The surface that this binder covered, on a DUF86 domain-containing protein from Sedimentisphaera salicampi, consisted of helical segments and the loop between them, with nonpolar side chains lying among charged and polar ones. All structures and outcomes described here came from computational prediction, and none was measured in an experiment.

Target sequence: MKPIQPDDVSRSKAAVLQRCLKRIKEEYKADPSFESFTHLDAMTLNLERACQAAIDLANHTVSKSKLGVPNSSAEAFKLLADSGIIDKPMAQELAAMSGFRNIAVHQYQRIQNEVLKAIVENKLEIFENLCRKLGIDIYSPE

The starting design was a three-helix minibinder of 73 residues: SNETALDRKIRVKQLFSRMKKIFSTPELRRIIDEMEELVYEIAKSDDEDEVDRLKRRLMRVVRRFQRELKRLQ

Predicted starting complex, target first:
């Protein structure tokens, strides 16, 4: 497979991802127990922004490389996987993270906060990996 | 909001479906299924003492989820 060559749009969206990951990690360090409404909201917002930047990257790459016409963010990631740019488990994880806040169930907020915590602690590398698969290295400090 | 019981059940199902796609090892999927089952049992119970017991059980399953994630690191 030919390497993906990033352009200014791809680099701009990767920069958004980098800033979001940095902010999530700063807020997590300040409140690792998820006890502060302020820090929790900041992490949630920046995770959603990171997901949107990942969607934008996927759509841009699909359009630029003529991989199809996605009708949803999940389809954009699937088209990347069908083309071999990312693997299928990675596409599924990115799609599942997208829009997580939109299915919030108020009565089960504690479970959703635990999922947010698990994503922040264990899954943020997927965004760095996506950028790398698209030809861009980003860095988010510990 | 004016969410119906059916709408709430759909959103809960979507939440746990997404969790299993993000956290997809067989052990994690089993733990997530147990969380989901407890959430449904809590939602259908009219007994305050039973709800309290189920909520405590749910929190133990949440802690198992956290421990399994840590083990896999």
């Amino acid at each position: 497979m030919k390497p993906i060559q990033p352009d200014d749009v791809s680099r701009s969206k990767a920069a958004v991802l980098q800033r979001c990951l940095k902010r999530i990690k700063e807020e997590y360090k300040a409140d690792p127990s998820f006890e502060s409404f302020t820090h929790l909201d900041a992490m949630t917002l920046n995770l959603e922004r990171a997901c949107q930047a990942a969607i934008d990257l996927a759509n841009h790459t699909v359009s630029k490389s003529k991989l199809g016409v996605p009708n949803s963010s999940a389809e954009a990631f699937k088209l990347l996987a069908d083309s071999g740019i990312i693997d299928k488990p990675m596409a599924q994880e990115l799609a599942a993270m997208s829009g997580f806040r939109n299915i919030a169930v108020h009565q089960y907020q504690r479970i959703q906060n635990e999922v947010l915590k698990a994503i922040v602690e264990n899954k943020l590398e997927i965004f760095e990996n996506l950028c790398r698969k698209l030809g861009i290295d980003i860095y988010s400090p510990e | 909001s004016n969410e119906t019981a059916l709408d709430r059940k759909i959103r809960v199902k979507q939440l746990f479906s997404r969790m299993k796609k993000i956290f997809s090892t067989p052990e994690l999927r089993r733990i997530i299924d147990e969380m989901e089952e407890l959430v449904y049992e809590i939602a259908k119970s009219d007994d305050e003492d039973e709800v309290d017991r189920l909520k405590r059980r749910l929190m133990r399953v949440v802690r198992r989820f956290q421990r399994e994630l840590k083990r896999l690191q």

Residues are numbered along their own chains. In the starting model, the binder's first helix ran along the target from A95 to Y108 and also met I111, V115 and I119. Its third helix lay against target I111, E114, A118 and N122, while the second contributed a contact between V39 and target Y108. Each variant carried a swap in the binder and was compared with the best design so far.

Q66->H was predicted to bind more tightly than the starting design. In the binder's third helix, the glutamine had formed a hydrogen bond with target E114. Histidine kept that bond and also rested against target K117 and A118. Its compact ring offers both a polar nitrogen and a flat face, which probably let it add packing without giving up the polar partner. H66 was carried forward.

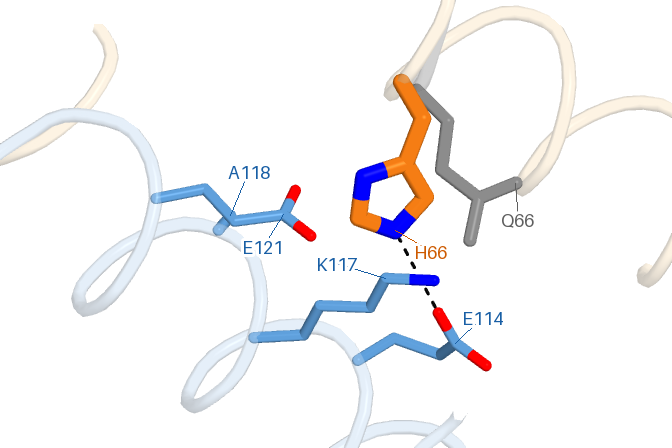
Q66->H near target E114, K117, A118 and E121, with the old side chain in gray, the new one in orange and target residues in blue. Only one of the repeated predictions is pictured each time, with dashes for its possible hydrogen bonds; a bond that most other predictions lack is treated as absent in the text.

A43->S left the predicted binding essentially unchanged. This position in the second helix only grazed target Y108, whether it held alanine or serine. The added hydroxyl found no partner on the target, and the alanine was retained.

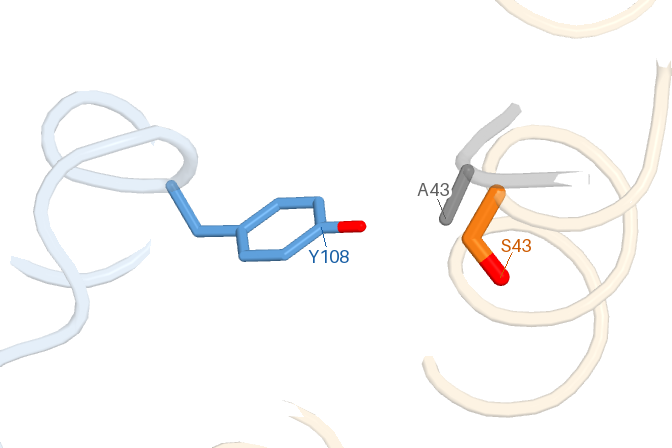
A43->S beside target Y108.

The calculation favored R18->N. From the first helix, arginine had hydrogen-bonded to the target backbone at A96 and S98 and leaned on I103, whereas asparagine simply sat against A96. The lost contacts do not explain the gain. One possibility is that fitting a long, charged side chain here cost more than its hydrogen bonds returned. The best design so far now carried N18 and H66.

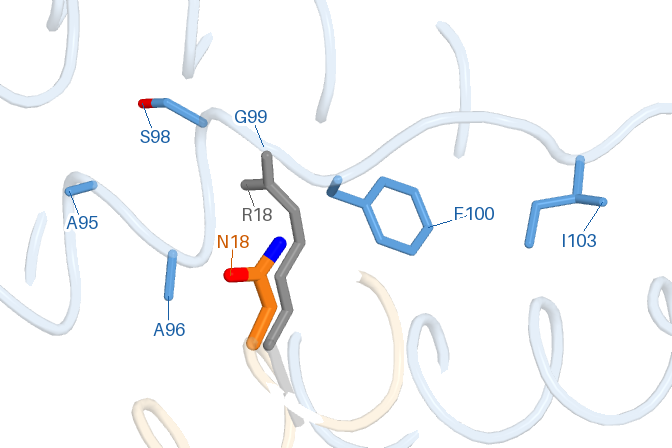
R18->N with target A96, S98, I103 and their neighbors.

F65->Y was strongly disfavored by the calculation. The phenylalanine, in the third helix, had lain against target A118, and with tyrosine the binder could no longer be placed reliably. The two side chains differ only by a hydroxyl, so the site may have lacked either room or a hydrogen-bonding partner for it. F65 stayed.

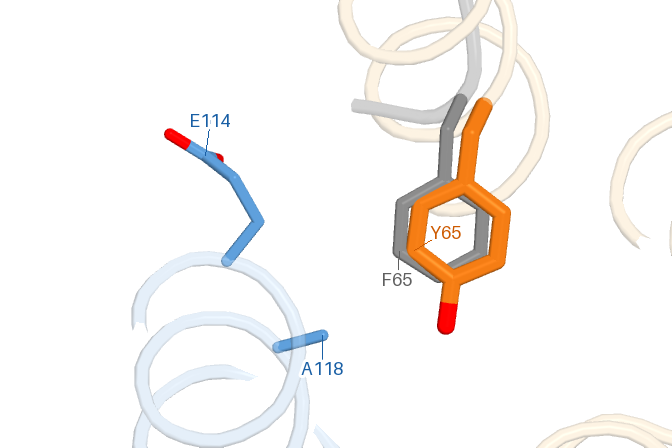
F65->Y near target E114 and A118.

With I22->Y, the binder was predicted to bind much more weakly. At the end of the first helix, isoleucine had nestled against target A96, M97 and K123, while its backbone formed a hydrogen bond with K123. The tyrosine variant gave no trustworthy arrangement of the complex. A broad, rigid ring was plausibly too much for this space, and the swap was dropped.

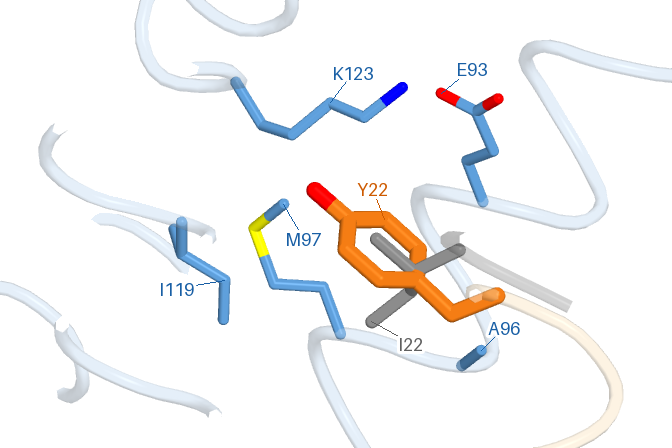
I22->Y among target A96, M97, I119 and K123.

F16->A also came out heavily disfavored. From the first helix, phenylalanine had reached target I111, but alanine made no lasting contact with the target. A methyl group cannot cover a nonpolar side chain as a ring does, so the swap probably left a gap. The phenylalanine was kept.

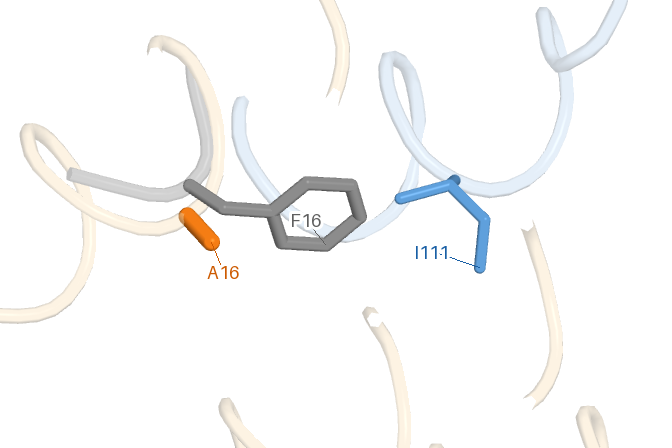
F16->A opposite target I111.

H66->Y was predicted to bind far more weakly. Tyrosine still hydrogen-bonded to target E114, added a bond to its backbone and lay against E114 and K117. However, the contact with target A118 disappeared, both here and at binder L69, while binder I22 picked up target I119. The larger ring may have disturbed the third helix's seat on A118, which glutamine and histidine had both allowed. H66 remained.

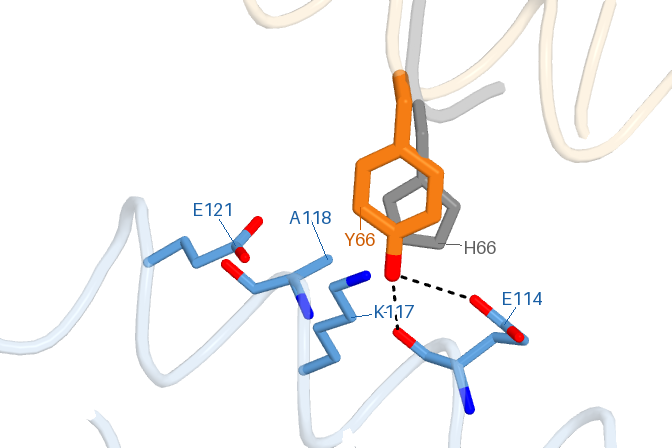
H66->Y with target E114, K117, A118 and E121.

The calculation disfavored N18->F by a wide margin. Where asparagine had touched target A96, phenylalanine reached G99, F100, I103, V115 and I119. Binder L15 gained a contact with target I111, but binder F23 lost its contact with I119. Since both arginine and phenylalanine fared worse than asparagine, a large side chain here may have interfered with the seating of the first helix. N18 was retained.

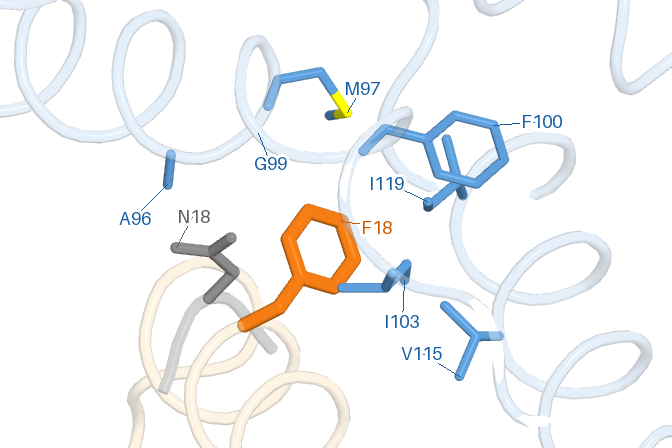
N18->F among target A96, G99, F100, I103, V115 and I119.

For F23->G, the prediction was much weaker binding. This phenylalanine, in the loop after the first helix, had covered target A118, I119 and the side chain of K123. With glycine, no dependable binding position emerged. Removing the ring gave up nonpolar surface and probably loosened the loop as well, so F23 stayed.

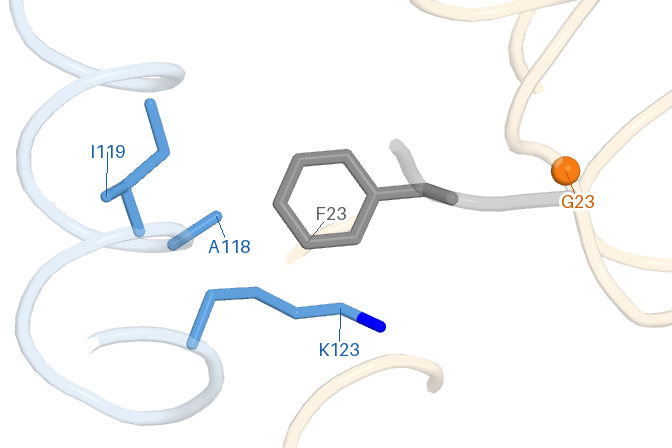
F23->G, laid onto the earlier design's pose, with target A118, I119 and K123.

F65->M was disfavored, though by less than tyrosine had been. Methionine only brushed target E114 and A118, where phenylalanine had sat firmly on A118. Together, the two swaps suggested that this site suited a flat, wholly nonpolar ring better than a flexible chain or a ring with a polar tip. The phenylalanine was again kept.

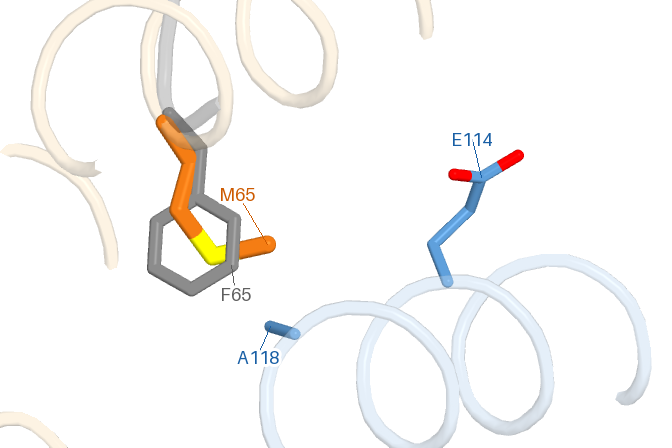
F65->M near target E114 and A118.

The L69->M variant was predicted to bind more weakly. Near the end of the third helix, leucine had spanned target A118 and N122, but methionine touched only N122. Leucine's branched tip probably fitted against the small alanine better than an unbranched chain could, and the swap was discarded.

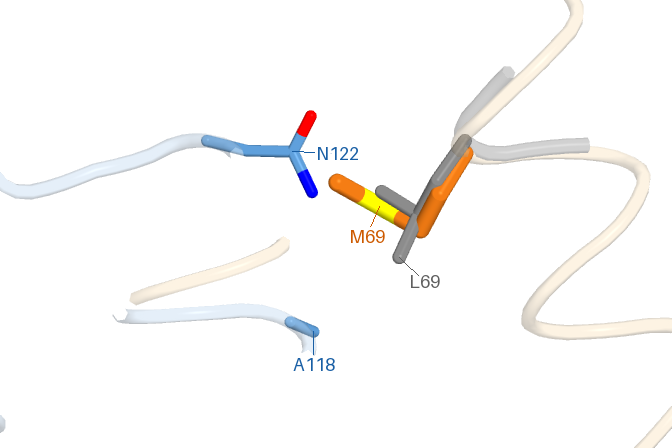
L69->M with target A118 and N122.

K55->D was predicted to bind more tightly. The lysine, early in the third helix, had made no persistent contact with the target, whereas aspartate formed a salt bridge with target R110. Reversing the charge likely turned an unfavorable neighbor of that arginine into a partner. D55 joined N18 and H66 in the best design so far.

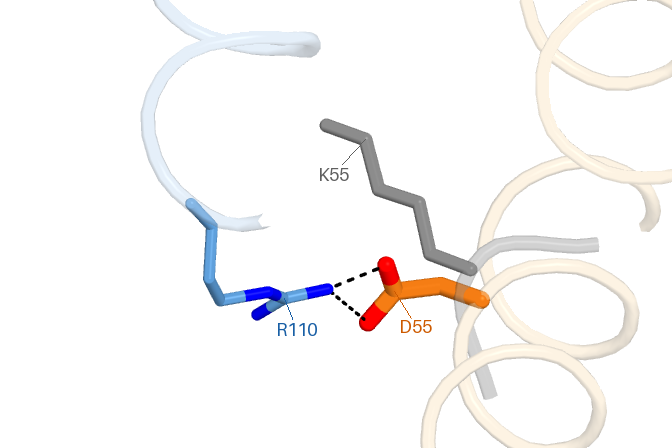
K55->D facing target R110.

The calculation neither favored nor disfavored I22->M. Methionine kept the contacts with target A96 and M97 and the backbone hydrogen bond to K123, while its packing shifted from K123 to I119. Elsewhere, binder L15 met target V115 and binder V39 met target I111. The site apparently accepted either aliphatic side chain, unlike the tyrosine ring. With no clear gain, I22 was kept.

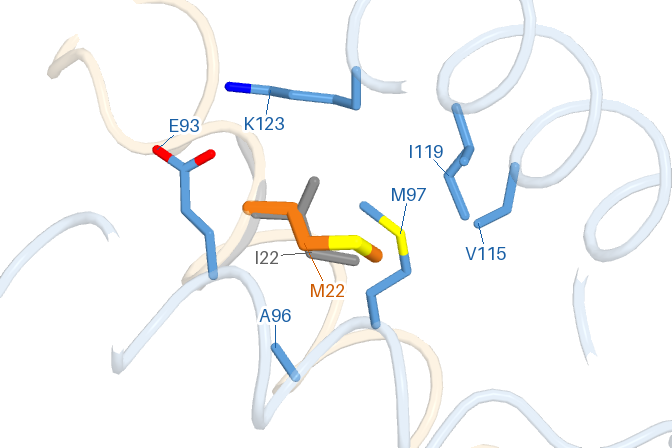
I22->M among target A96, M97, I119 and K123.

R8->I was predicted to weaken binding greatly. Early in the first helix, arginine had lain against target V105 and Y108. Isoleucine touched the same residues, and binder R11 even gained a hydrogen bond to the backbone of target N102. The contacts therefore did not account for the decline, although arginine's length or charge may have mattered. R8 stayed.

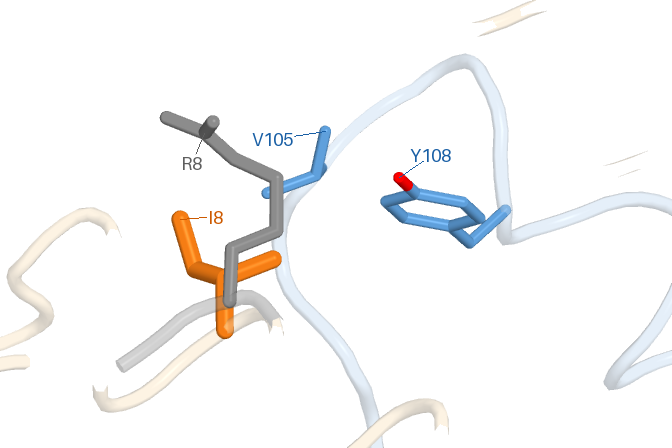
R8->I beside target V105 and Y108.

R29->E made no appreciable difference to the prediction. Neither side chain at this position in the second helix had a stable contact with the target. Unlike at position 55, a reversed charge had no partner within reach, and the swap was not carried forward.

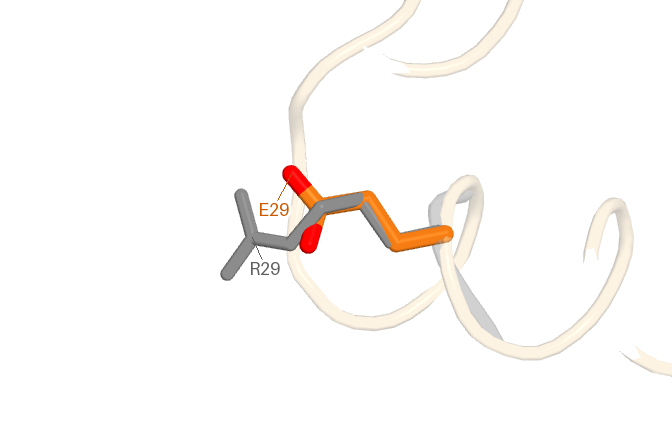
R29->E, with no target residue close enough to be drawn.

R11->N was sharply disfavored by the calculation. In the first helix, both arginine and asparagine rested on target I103, so the contacts left the result unexplained. Arginine's long carbon chain may have covered the isoleucine better than a short amide did. The same exchange had been favored at position 18, a reminder that a swap depends on its surroundings. R11 was retained.

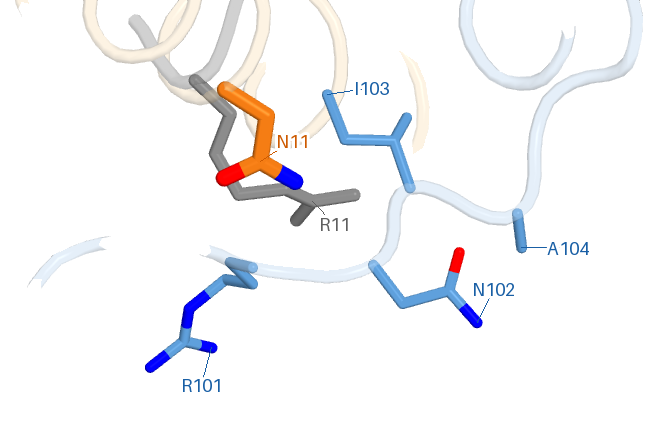
R11->N near target R101, N102, I103 and A104.

Much weaker binding was predicted for V12->W. The valine, in the first helix, had sat against target Y108, and tryptophan kept that contact while adding a hydrogen bond to the same residue. The extra bond evidently did not compensate, perhaps because the bulky indole crowded a spot that valine already filled. V12 remained.

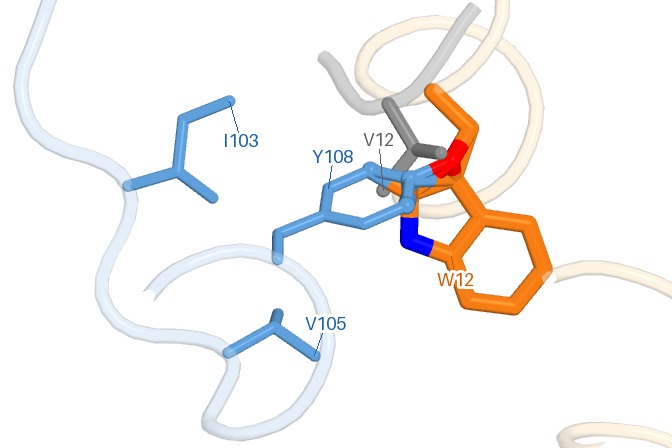
V12->W with target I103, V105 and Y108.

The calculation strongly disfavored R8->Y. Tyrosine lay against target Q107 and lost the contacts that arginine had made with V105 and Y108. Isoleucine had kept those contacts and still fared badly, so their loss was unlikely to be the whole explanation. Both swaps removed a long, flexible, positively charged side chain, which may have been what this position needed. R8 was kept.

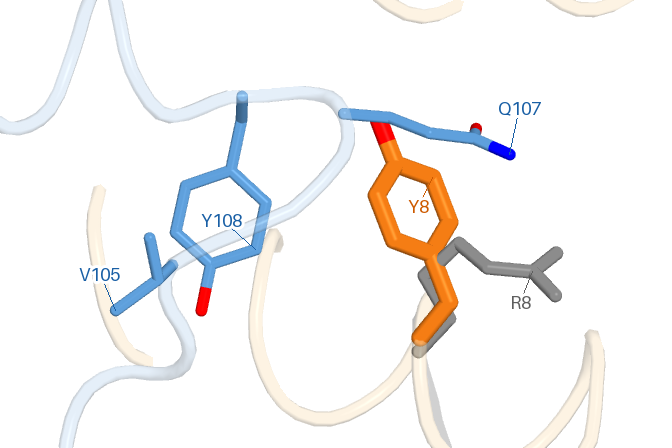
R8->Y beside target V105, Q107 and Y108.

L69->Y was predicted to bind far more weakly. Like leucine, tyrosine touched target A118 and N122, and it added a hydrogen bond to E121. Binder K70 also gained a salt bridge with target E121, binder Q73 settled against target N122, and binder R11 bonded to the backbone of target N102. These gains cannot explain the outcome. Taken with the methionine result, it suggested that leucine's compact shape mattered more than extra polar links, and L69 stayed.

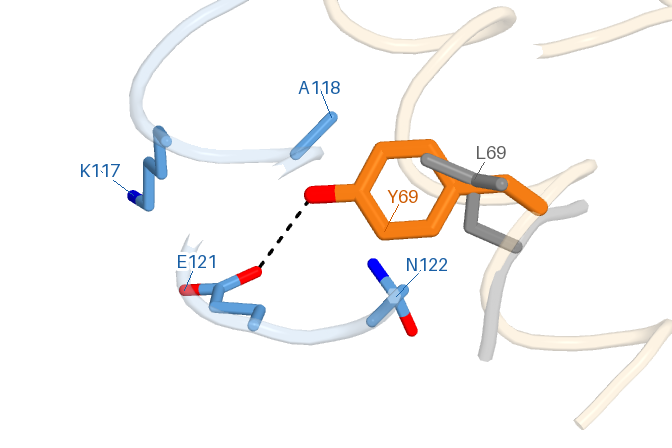
L69->Y with target K117, A118, E121 and N122.

The best design overall carried R18->N + K55->D + Q66->H. It was predicted to bind far more tightly than the starting design, and its interface was modelled with confidence.

Final sequence: SNETALDRKIRVKQLFSNMKKIFSTPELRRIIDEMEELVYEIAKSDDEDEVDRLDRRLMRVVRRFHRELKRLQ

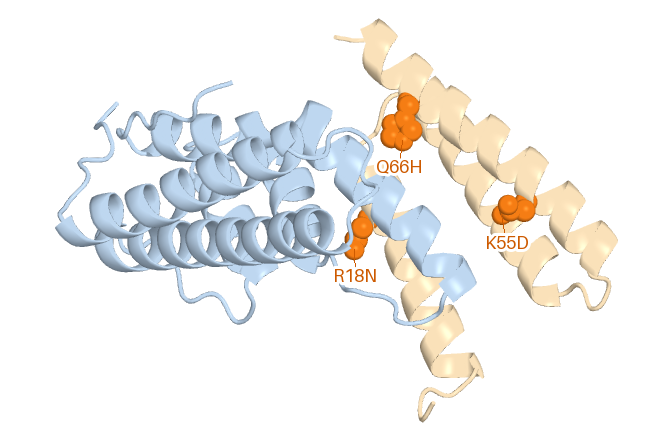
The final complex, with the target in pale blue, the binder in pale orange and the side chains that differ from the start as orange spheres.

For this target, the predictions favored a closely fitted nonpolar center. It was carried by phenylalanines at binder positions 16, 23 and 65, covering target I111, A118 and I119, and by leucine at 69 against A118 and N122. Binder position 22 took isoleucine or methionine against target A96 and M97, and position 12 suited a small valine beside target Y108. Binder L15, M19, V39, L58 and V62 also lay in the interface but were never varied.

Around that center, the calculation preferred a negative charge at binder position 55 facing target R110, a compact histidine at 66 bonding to target E114, and a short asparagine at 18 beside target A96. It also favored keeping the arginines at 8 and 11, along target I103, V105 and Y108. The swaps at binder positions 29 and 43 mattered little.

The predictions argued against stripping away the phenylalanine rings, shortening the arginines at 8 and 11, or replacing F65 or L69 with methionine. Above all, they argued against introducing large aromatic side chains, which were strongly disfavored at binder positions 8, 12, 18, 22, 65, 66 and 69, even where they added contacts or hydrogen bonds.